# A two-helix minibinder on a bacterial lysozyme

The starting design is a 68-residue minibinder that lays two helices against a bacterial lysozyme. Helix 1 rests largely on hydrophobic and aromatic side chains, while helix 2 runs between a charged target helix and the target's C-terminal loop.

Target sequence: MVGDYSIRPCCRQFYGRNLIAQGISEEEARVLLERDVARAWHEVREHLPWAESQLSVVRFAVLVNMTFNLGIQGLLGFHEMLQALQQGDYAGAADAMVQSLWYQQTGERARTLVEQMRSNRWPALPRTTAL

Starting binder: SLSEFMLFPLVTESGDHAEIYKAMHARKRAAGSPMAEIRAAQHMHRIYKEEHRRYIRMLREKLRRKAQ

A model of the two together, with the target as the first chain:
């Protein structure tokens, strides 16, 4: 099974850009990535206006990461997680994330985001040689 | 300038992109794909690996200044 562009079935705009990206420069790739992250951030603010004021920046960043991965409509489907977040129940939000198909399909990134949500701590920075 | 709120997602996403293109490069080599496709996948892997390193350095510097 060849799934070169199916690893992240999230934002269609993101994958479309990657399919067009052959031959792009480092600067172009950086601009596109930063724009896509900024878009995810703005979409969370726009659709979940309560989140920025009620959540720490650490937990808000989890939603931004998930939106990049899933798209905003995918994030909005996490009803139990979002309800728990509105109630300040971060352990409950993390539990809802663990029970998702996204968690089963995303691997280590999902585990890191769940721990970030649960603990309210930034993840440890990876070593630059780990890739 | 990029804030730490943006830098953490950027570190994650650039690392994920690097891994995606690394895997794509390996699959295309194994499948005997056209050389242009193999080189493009390798190029994209190198680009995102370098961006990943850049975002990590920026985030470390920003966090170091806050600790002062």
């Amino acid at each position: 099974m060849v799934g070169d562009y199916s690893i992240r079935p999230c934002c269609r705009q993101f994958y479309g850009r990657n399919l067009i990206a052959q031959g792009i420069s480092e600067e172009e790739a950086r601009v596109l990535l930063e724009r896509d992250v900024a878009r995810a951030w703005h979409e969370v603010r726009e659709h979940l206006p309560w989140a920025e004021s009620q959540l720490s920046v650490v937990r808000f960043a989890v939603l931004v990461n998930m939106t990049f991965n899933l798209g905003i409509q995918g994030l909005l489907g996490f009803h139990e997680m979002l309800q728990a977040l509105q109630q300040g129940d971060y352990a409950g939000a993390a539990d809802a994330m663990v029970q998702s198909l996204w968690y089963q399909q995303t691997g280590e990134r999902a585990r890191t985001l769940v721990e970030q949500m649960r603990s309210n701590r930034w993840p440890a920075l990876p070593r630059t040689t780990a890739l | 300038s990029l804030s730490e709120f943006m830098l953490f997602p950027l570190v994650t996403e650039s690392g994920d992109h690097a891994e995606i293109y690394k895997a794509m490069h390996a699959r295309k080599r194994a499948a005997g794909s056209p050389m242009a496709e193999i080189r493009a996948a390798q190029h994209m892997h190198r680009i995102y690996k370098e961006e990943h390193r850049r975002y990590i350095r920026m985030l470390r510097e920003k966090l170091r200044r806050k600790a002062q």

The structures here are models, and every effect on binding comes from a calculation rather than an experiment. Each mutant carries one change to the binder and is compared with the parent, the best design so far.

## Along helix 1

Arg27Tyr changes a helix 1 residue with no steady contact with the target. Incorporating it is predicted to reduce affinity sharply, so the parent stays. The mutant cannot be placed reliably on the target, and the contacts do not explain why this position matters.

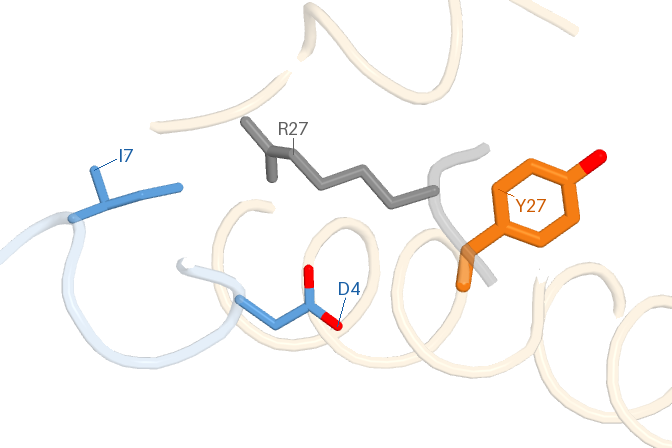
Arg27Tyr overlaid on the parent's pose near target Asp4 and Ile7, with the old side chain gray, the new one orange and target residues blue. The close-ups each come from a single predicted structure, whose polar contacts are dashed; a bond that most other predictions lack is treated as absent in the text.

Phe8Asp replaces a ring lying against target Trp122, Pro123 and Leu125. In the calculation it seems to hurt binding badly, and it is dropped. No dependable binding mode emerges, perhaps because a carboxylate is costly to desolvate beside this nonpolar patch.

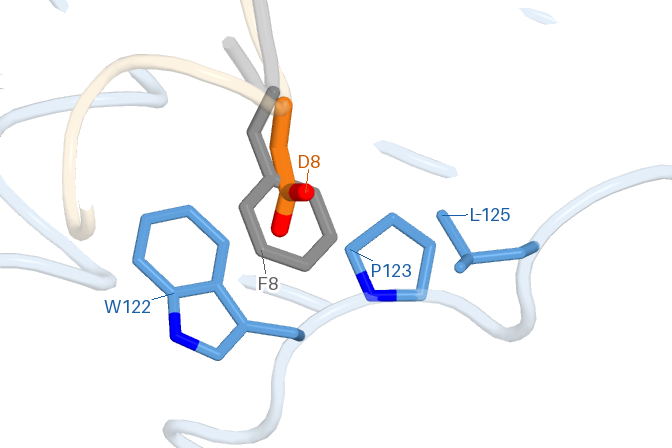
Phe8Asp overlaid on the parent's pose, with target Trp122, Pro123 and Leu125.

Glu13Ile removes a side chain that touches target Phe68 and forms a salt bridge with target Arg109. Given this change, we would expect greatly improved binding, and the mutant becomes the parent. Ile13 sits against target Asn65 and Phe68, while binder Val11 loses target Pro126. Nonpolar packing beside the phenyl ring is probably worth more here than the salt bridge.

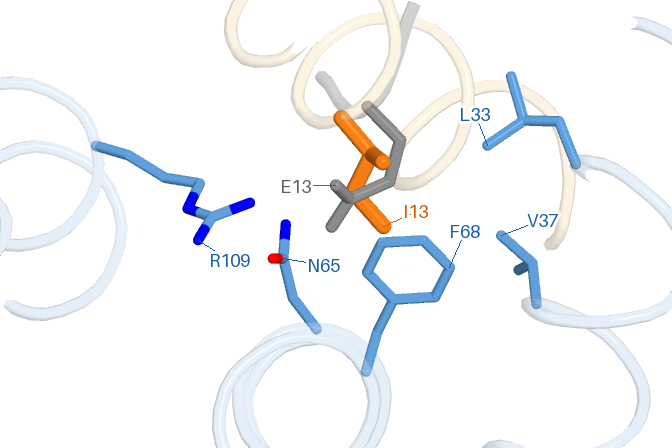
Glu13Ile among target Leu33, Val37, Asn65, Phe68 and Arg109.

## Against the target's C-terminal loop

Phe8Ser removes the ring that, in this parent, touches target Trp122 and Pro123. The mutant is predicted to be about as able to bind, and Phe8 stays. Serine keeps the Trp122 contact, and binder Phe5, Pro9 and Thr12 pick up target Phe60, Val64 and Asn65, respectively, which may offset the missing ring.

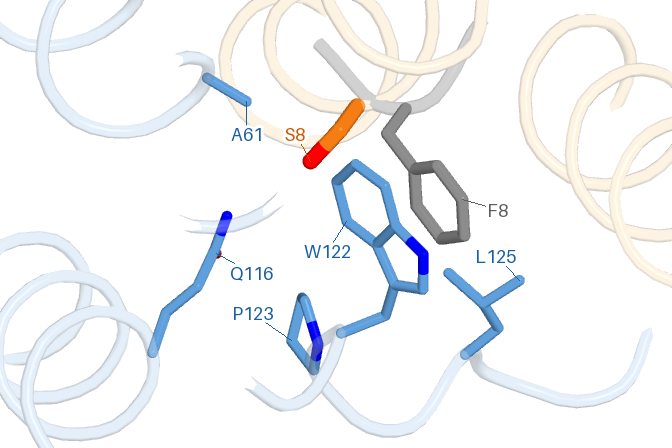
Phe8Ser with target Trp122, Pro123 and Leu125.

Arg60Phe changes a helix 2 residue that leans on target Leu125 and hydrogen-bonds to the backbone of target Pro126. When it is introduced, computed binding declines steeply, so arginine is kept. The model finds no convincing placement for the mutant. A phenyl ring cannot supply that hydrogen bond, which may help hold helix 2 against the loop.

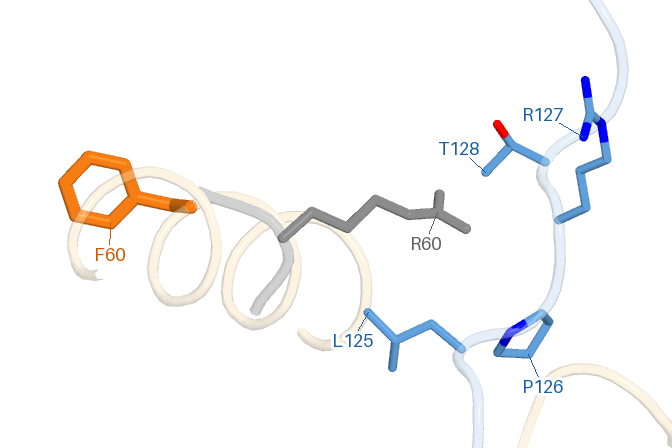
Arg60Phe overlaid on the parent's pose, with target Leu125, Pro126, Arg127 and Thr128.

Phe8His puts a smaller, more polar ring where phenylalanine meets target Trp122 and Pro123. Incorporating it is predicted to boost affinity, and it is carried forward with Ile13. His8 retains the Trp122 contact, and binder Pro9 gains target Val37. With serine tolerated and histidine favored, the site seems not to need a large hydrophobe. Aspartate's problem, albeit in an earlier parent, is more likely its charge.

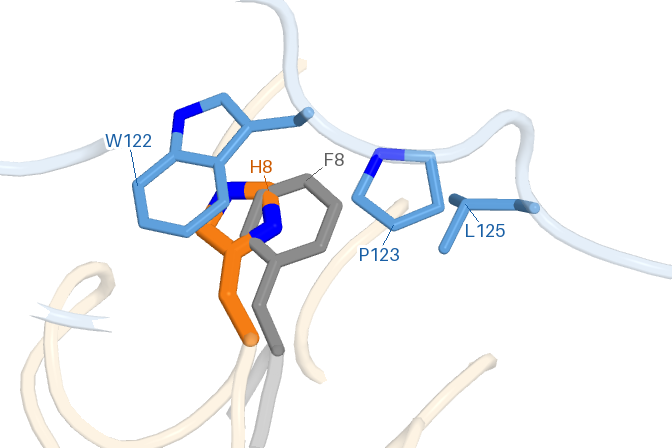
Phe8His beside target Trp122, Pro123 and Leu125.

## Across the target's helices

Glu51Leu changes a helix 2 residue that touches target Arg30 but lies close to the like charge of target Glu26. In the model it seems to help binding, and it joins His8 and Ile13 in the parent. Leu51 nestles against target Glu26, Ala29 and Arg30. Target Glu26 also gains a salt bridge to binder Arg54 and a contact with binder Glu50, while binder Ile20 reaches target Arg109. The likely benefit is trading repulsion for packing.

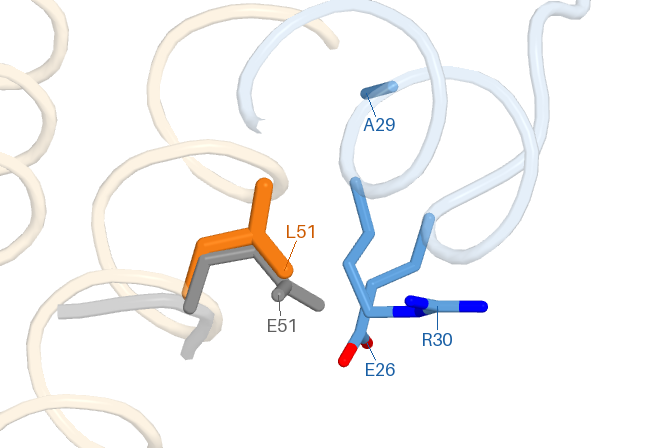
Glu51Leu with target Glu26, Ala29 and Arg30.

Ile13Tyr enlarges the side chain resting on target Asn65 and Phe68. Given this change, the model expects diminished binding, and Ile13 remains. Tyrosine keeps both contacts, adds target Val37 and hydrogen-bonds to the backbone of target Val64 and Asn65. Other contacts shift: target Arg109, for instance, loses binder Ile20 but forms a salt bridge with binder Asp16. The contacts alone do not explain the loss, though the bulky ring may seat the helix less comfortably.

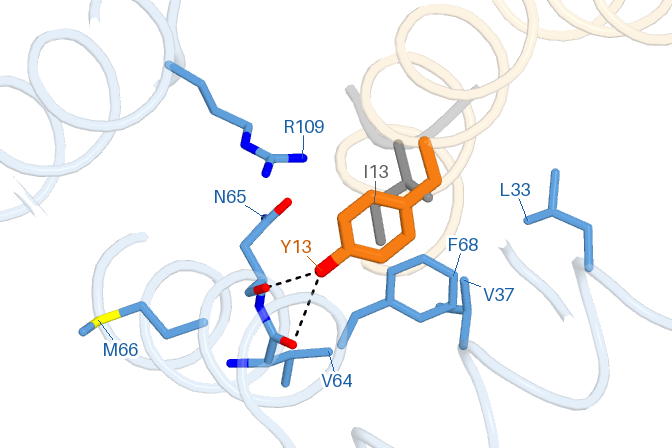
Ile13Tyr among target Val37, Val64, Asn65, Phe68 and Arg109.

His17Arg alters another helix 1 residue touching target Phe68. The mutant is predicted to bind about as well as the parent and is not adopted. Arginine also lies against Phe68, suggesting that either flat, nitrogen-containing group will serve.

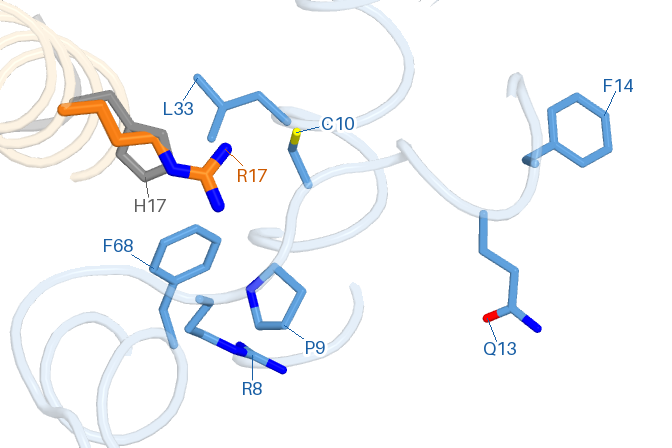
His17Arg with target Phe14, Leu33 and Phe68.

Asp16Gln neutralizes a helix 1 residue in contact with target Arg109. When it is introduced, modelled binding holds steady, and the parent is unchanged. Glutamine preserves that contact, while binder Lys49 loses its packing against target Leu131. A negative charge appears dispensable here.

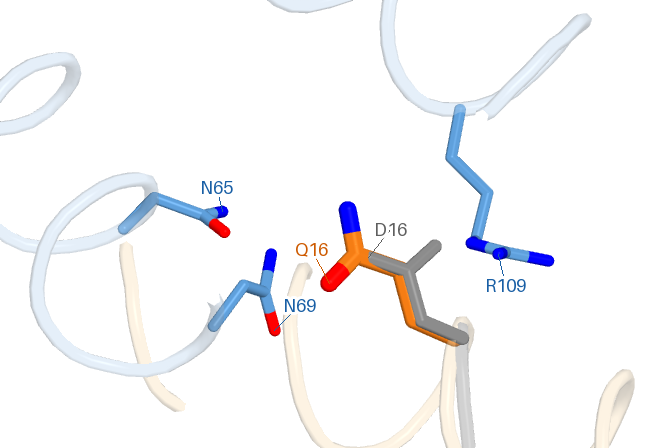
Asp16Gln near target Asn65, Asn69 and Arg109.

Tyr48Met replaces the helix 2 ring that covers target Ala29. Incorporating it is expected to reduce affinity severely, so tyrosine stays. The mutant has no well-defined position on the target. A broad, rigid ring may cover the surface around the small alanine in a way that flexible methionine cannot.

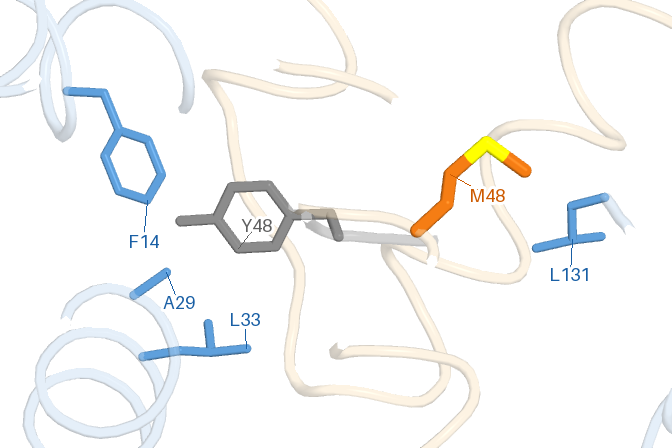
Tyr48Met overlaid on the parent's pose, with target Phe14, Ala29, Leu33 and Leu131.

Pro9Trp puts a large indole in helix 1, where compact proline meets target Val37. By calculation it seems to hurt binding greatly, and it is set aside. Tryptophan touches target Val37 and Val64, and binder Asp16 gains a salt bridge to target Arg109. However, binder Leu2, Met6 and Leu10 lose target Glu34, Ala38 and Val37, respectively, as though the indole pries the start of the helix away.

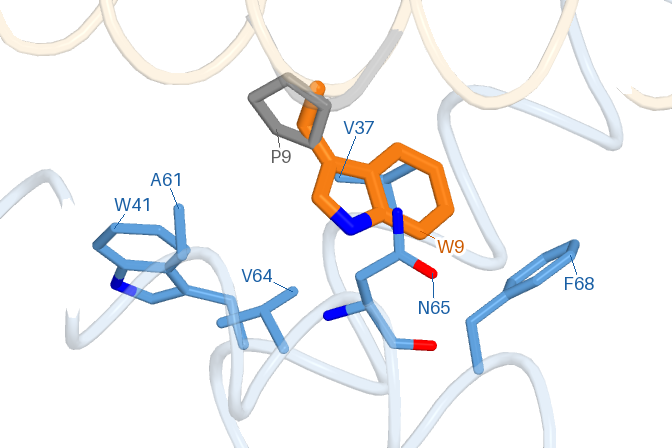
Pro9Trp among target Val37, Trp41, Val64 and Phe68.

## The rim and the connecting loop

Ile56Thr shortens a helix 2 side chain resting on target Pro126. Given this change, the model expects essentially unaltered binding, and Ile56 is retained. Threonine still touches Pro126, now joined by binder His52, while binder Lys49 loses its packing against target Leu131. Being beta-branched too, threonine probably preserves enough of the shape.

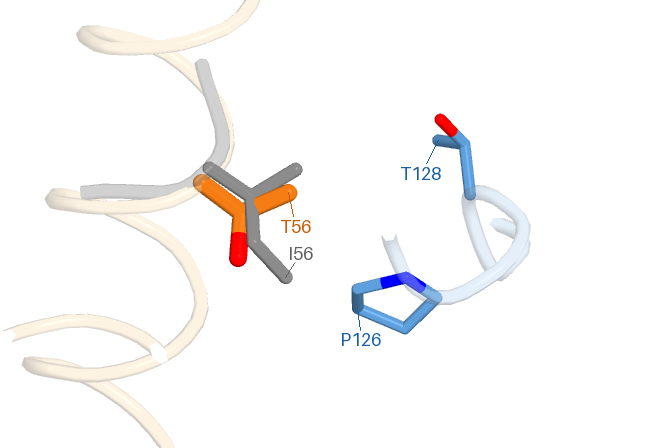
Ile56Thr beside target Pro126 and Thr128.

Arg53Thr changes a helix 2 residue with no persistent target contact in this parent. The mutant is predicted to be about equally able to bind and is not carried forward. Threonine makes no steady contact either. Binder Met24 gains target Tyr15, while binder Lys49 and Glu50 lose packing against target Leu131 and Glu26, apparently with little net effect.

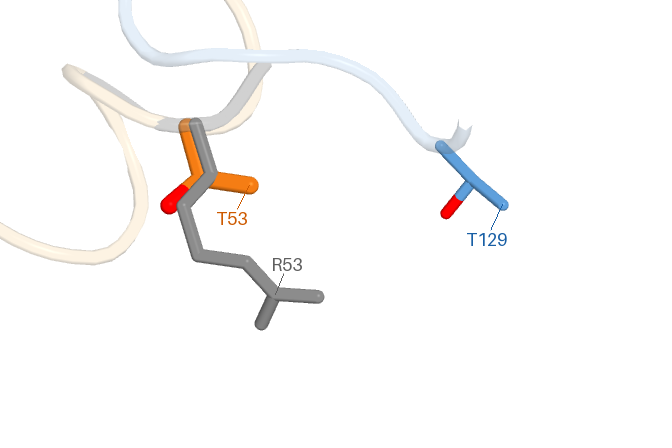
Arg53Thr near target Thr129.

Ala40Val enlarges a helix 2 residue that only grazes target Gln22. When it is introduced, computed binding stays about level, and alanine is kept. Valine brushes target Ile20, Gln22 and Gly23, presumably too lightly to matter.

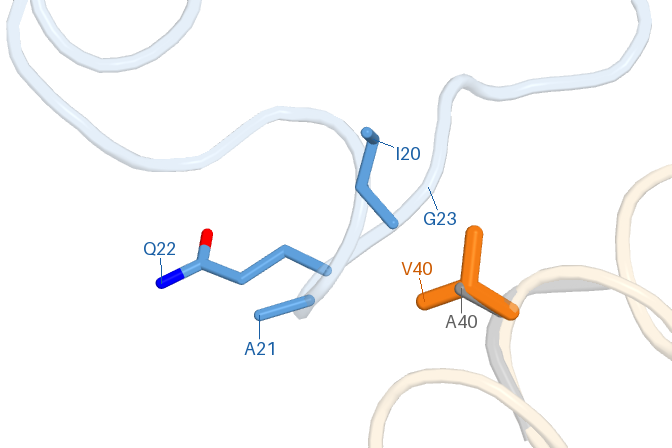
Ala40Val with target Ile20, Ala21, Gln22 and Gly23.

Pro34Ser lies in the loop joining the binder's helices, where proline has no regular partner on the target. Incorporating it is not expected to alter affinity appreciably, and the parent stands. Serine finds no partner either, although binder Ile20 loses target Arg109. The loop seems not to depend on proline's rigidity.

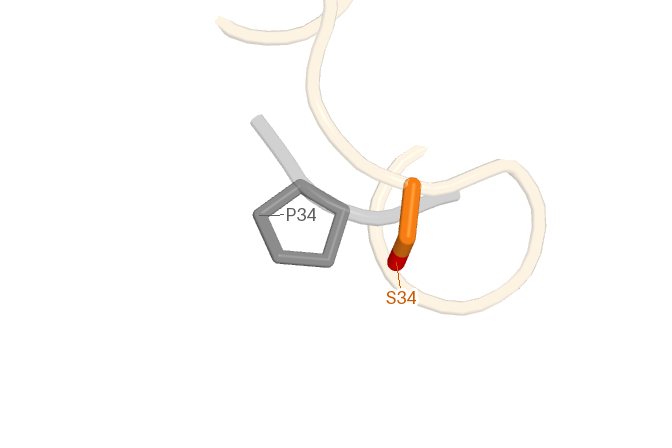
Pro34Ser, with no target residue close enough to draw.

## The whole interface

The best design is Phe8His + Glu13Ile + Glu51Leu. It is predicted to bind far better than the start, and its interface is modelled with confidence.

Final binder: SLSEFMLHPLVTISGDHAEIYKAMHARKRAAGSPMAEIRAAQHMHRIYKELHRRYIRMLREKLRRKAQ

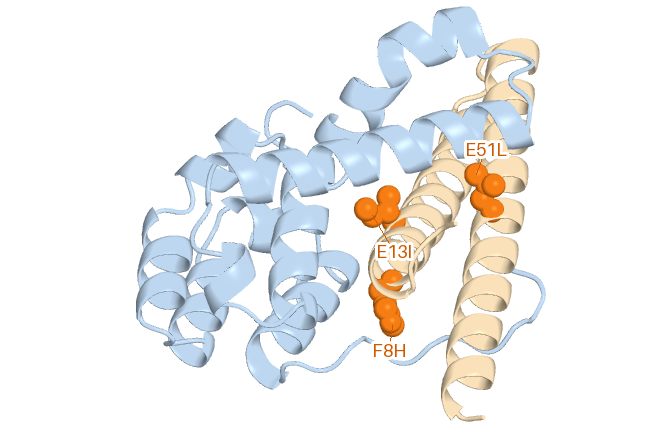
The final complex, with the target pale blue, the binder pale orange and the side chains of Phe8His + Glu13Ile + Glu51Leu as orange spheres.

The predictions favor medium-sized aliphatic side chains at two binder positions: isoleucine at 13, against target Asn65 and Phe68, and leucine at 51, against target Glu26, Ala29 and Arg30. Beside target Trp122, histidine is the best residue tried at position 8. They also favor keeping the binder's compact Pro9 at target Val37, aromatic Tyr48 over target Ala29, hydrogen-bonding Arg60 at the target's C-terminal loop and, for unclear reasons, Arg27. Binder positions 16, 17, 34, 40, 53 and 56 each tolerate the one alternative tried.

They argue against acidic side chains at binder positions 8, 13 and 51, and against large rings at 9 and 13. On this surface, a side chain that fits appears to be worth more than one that simply reaches more target residues.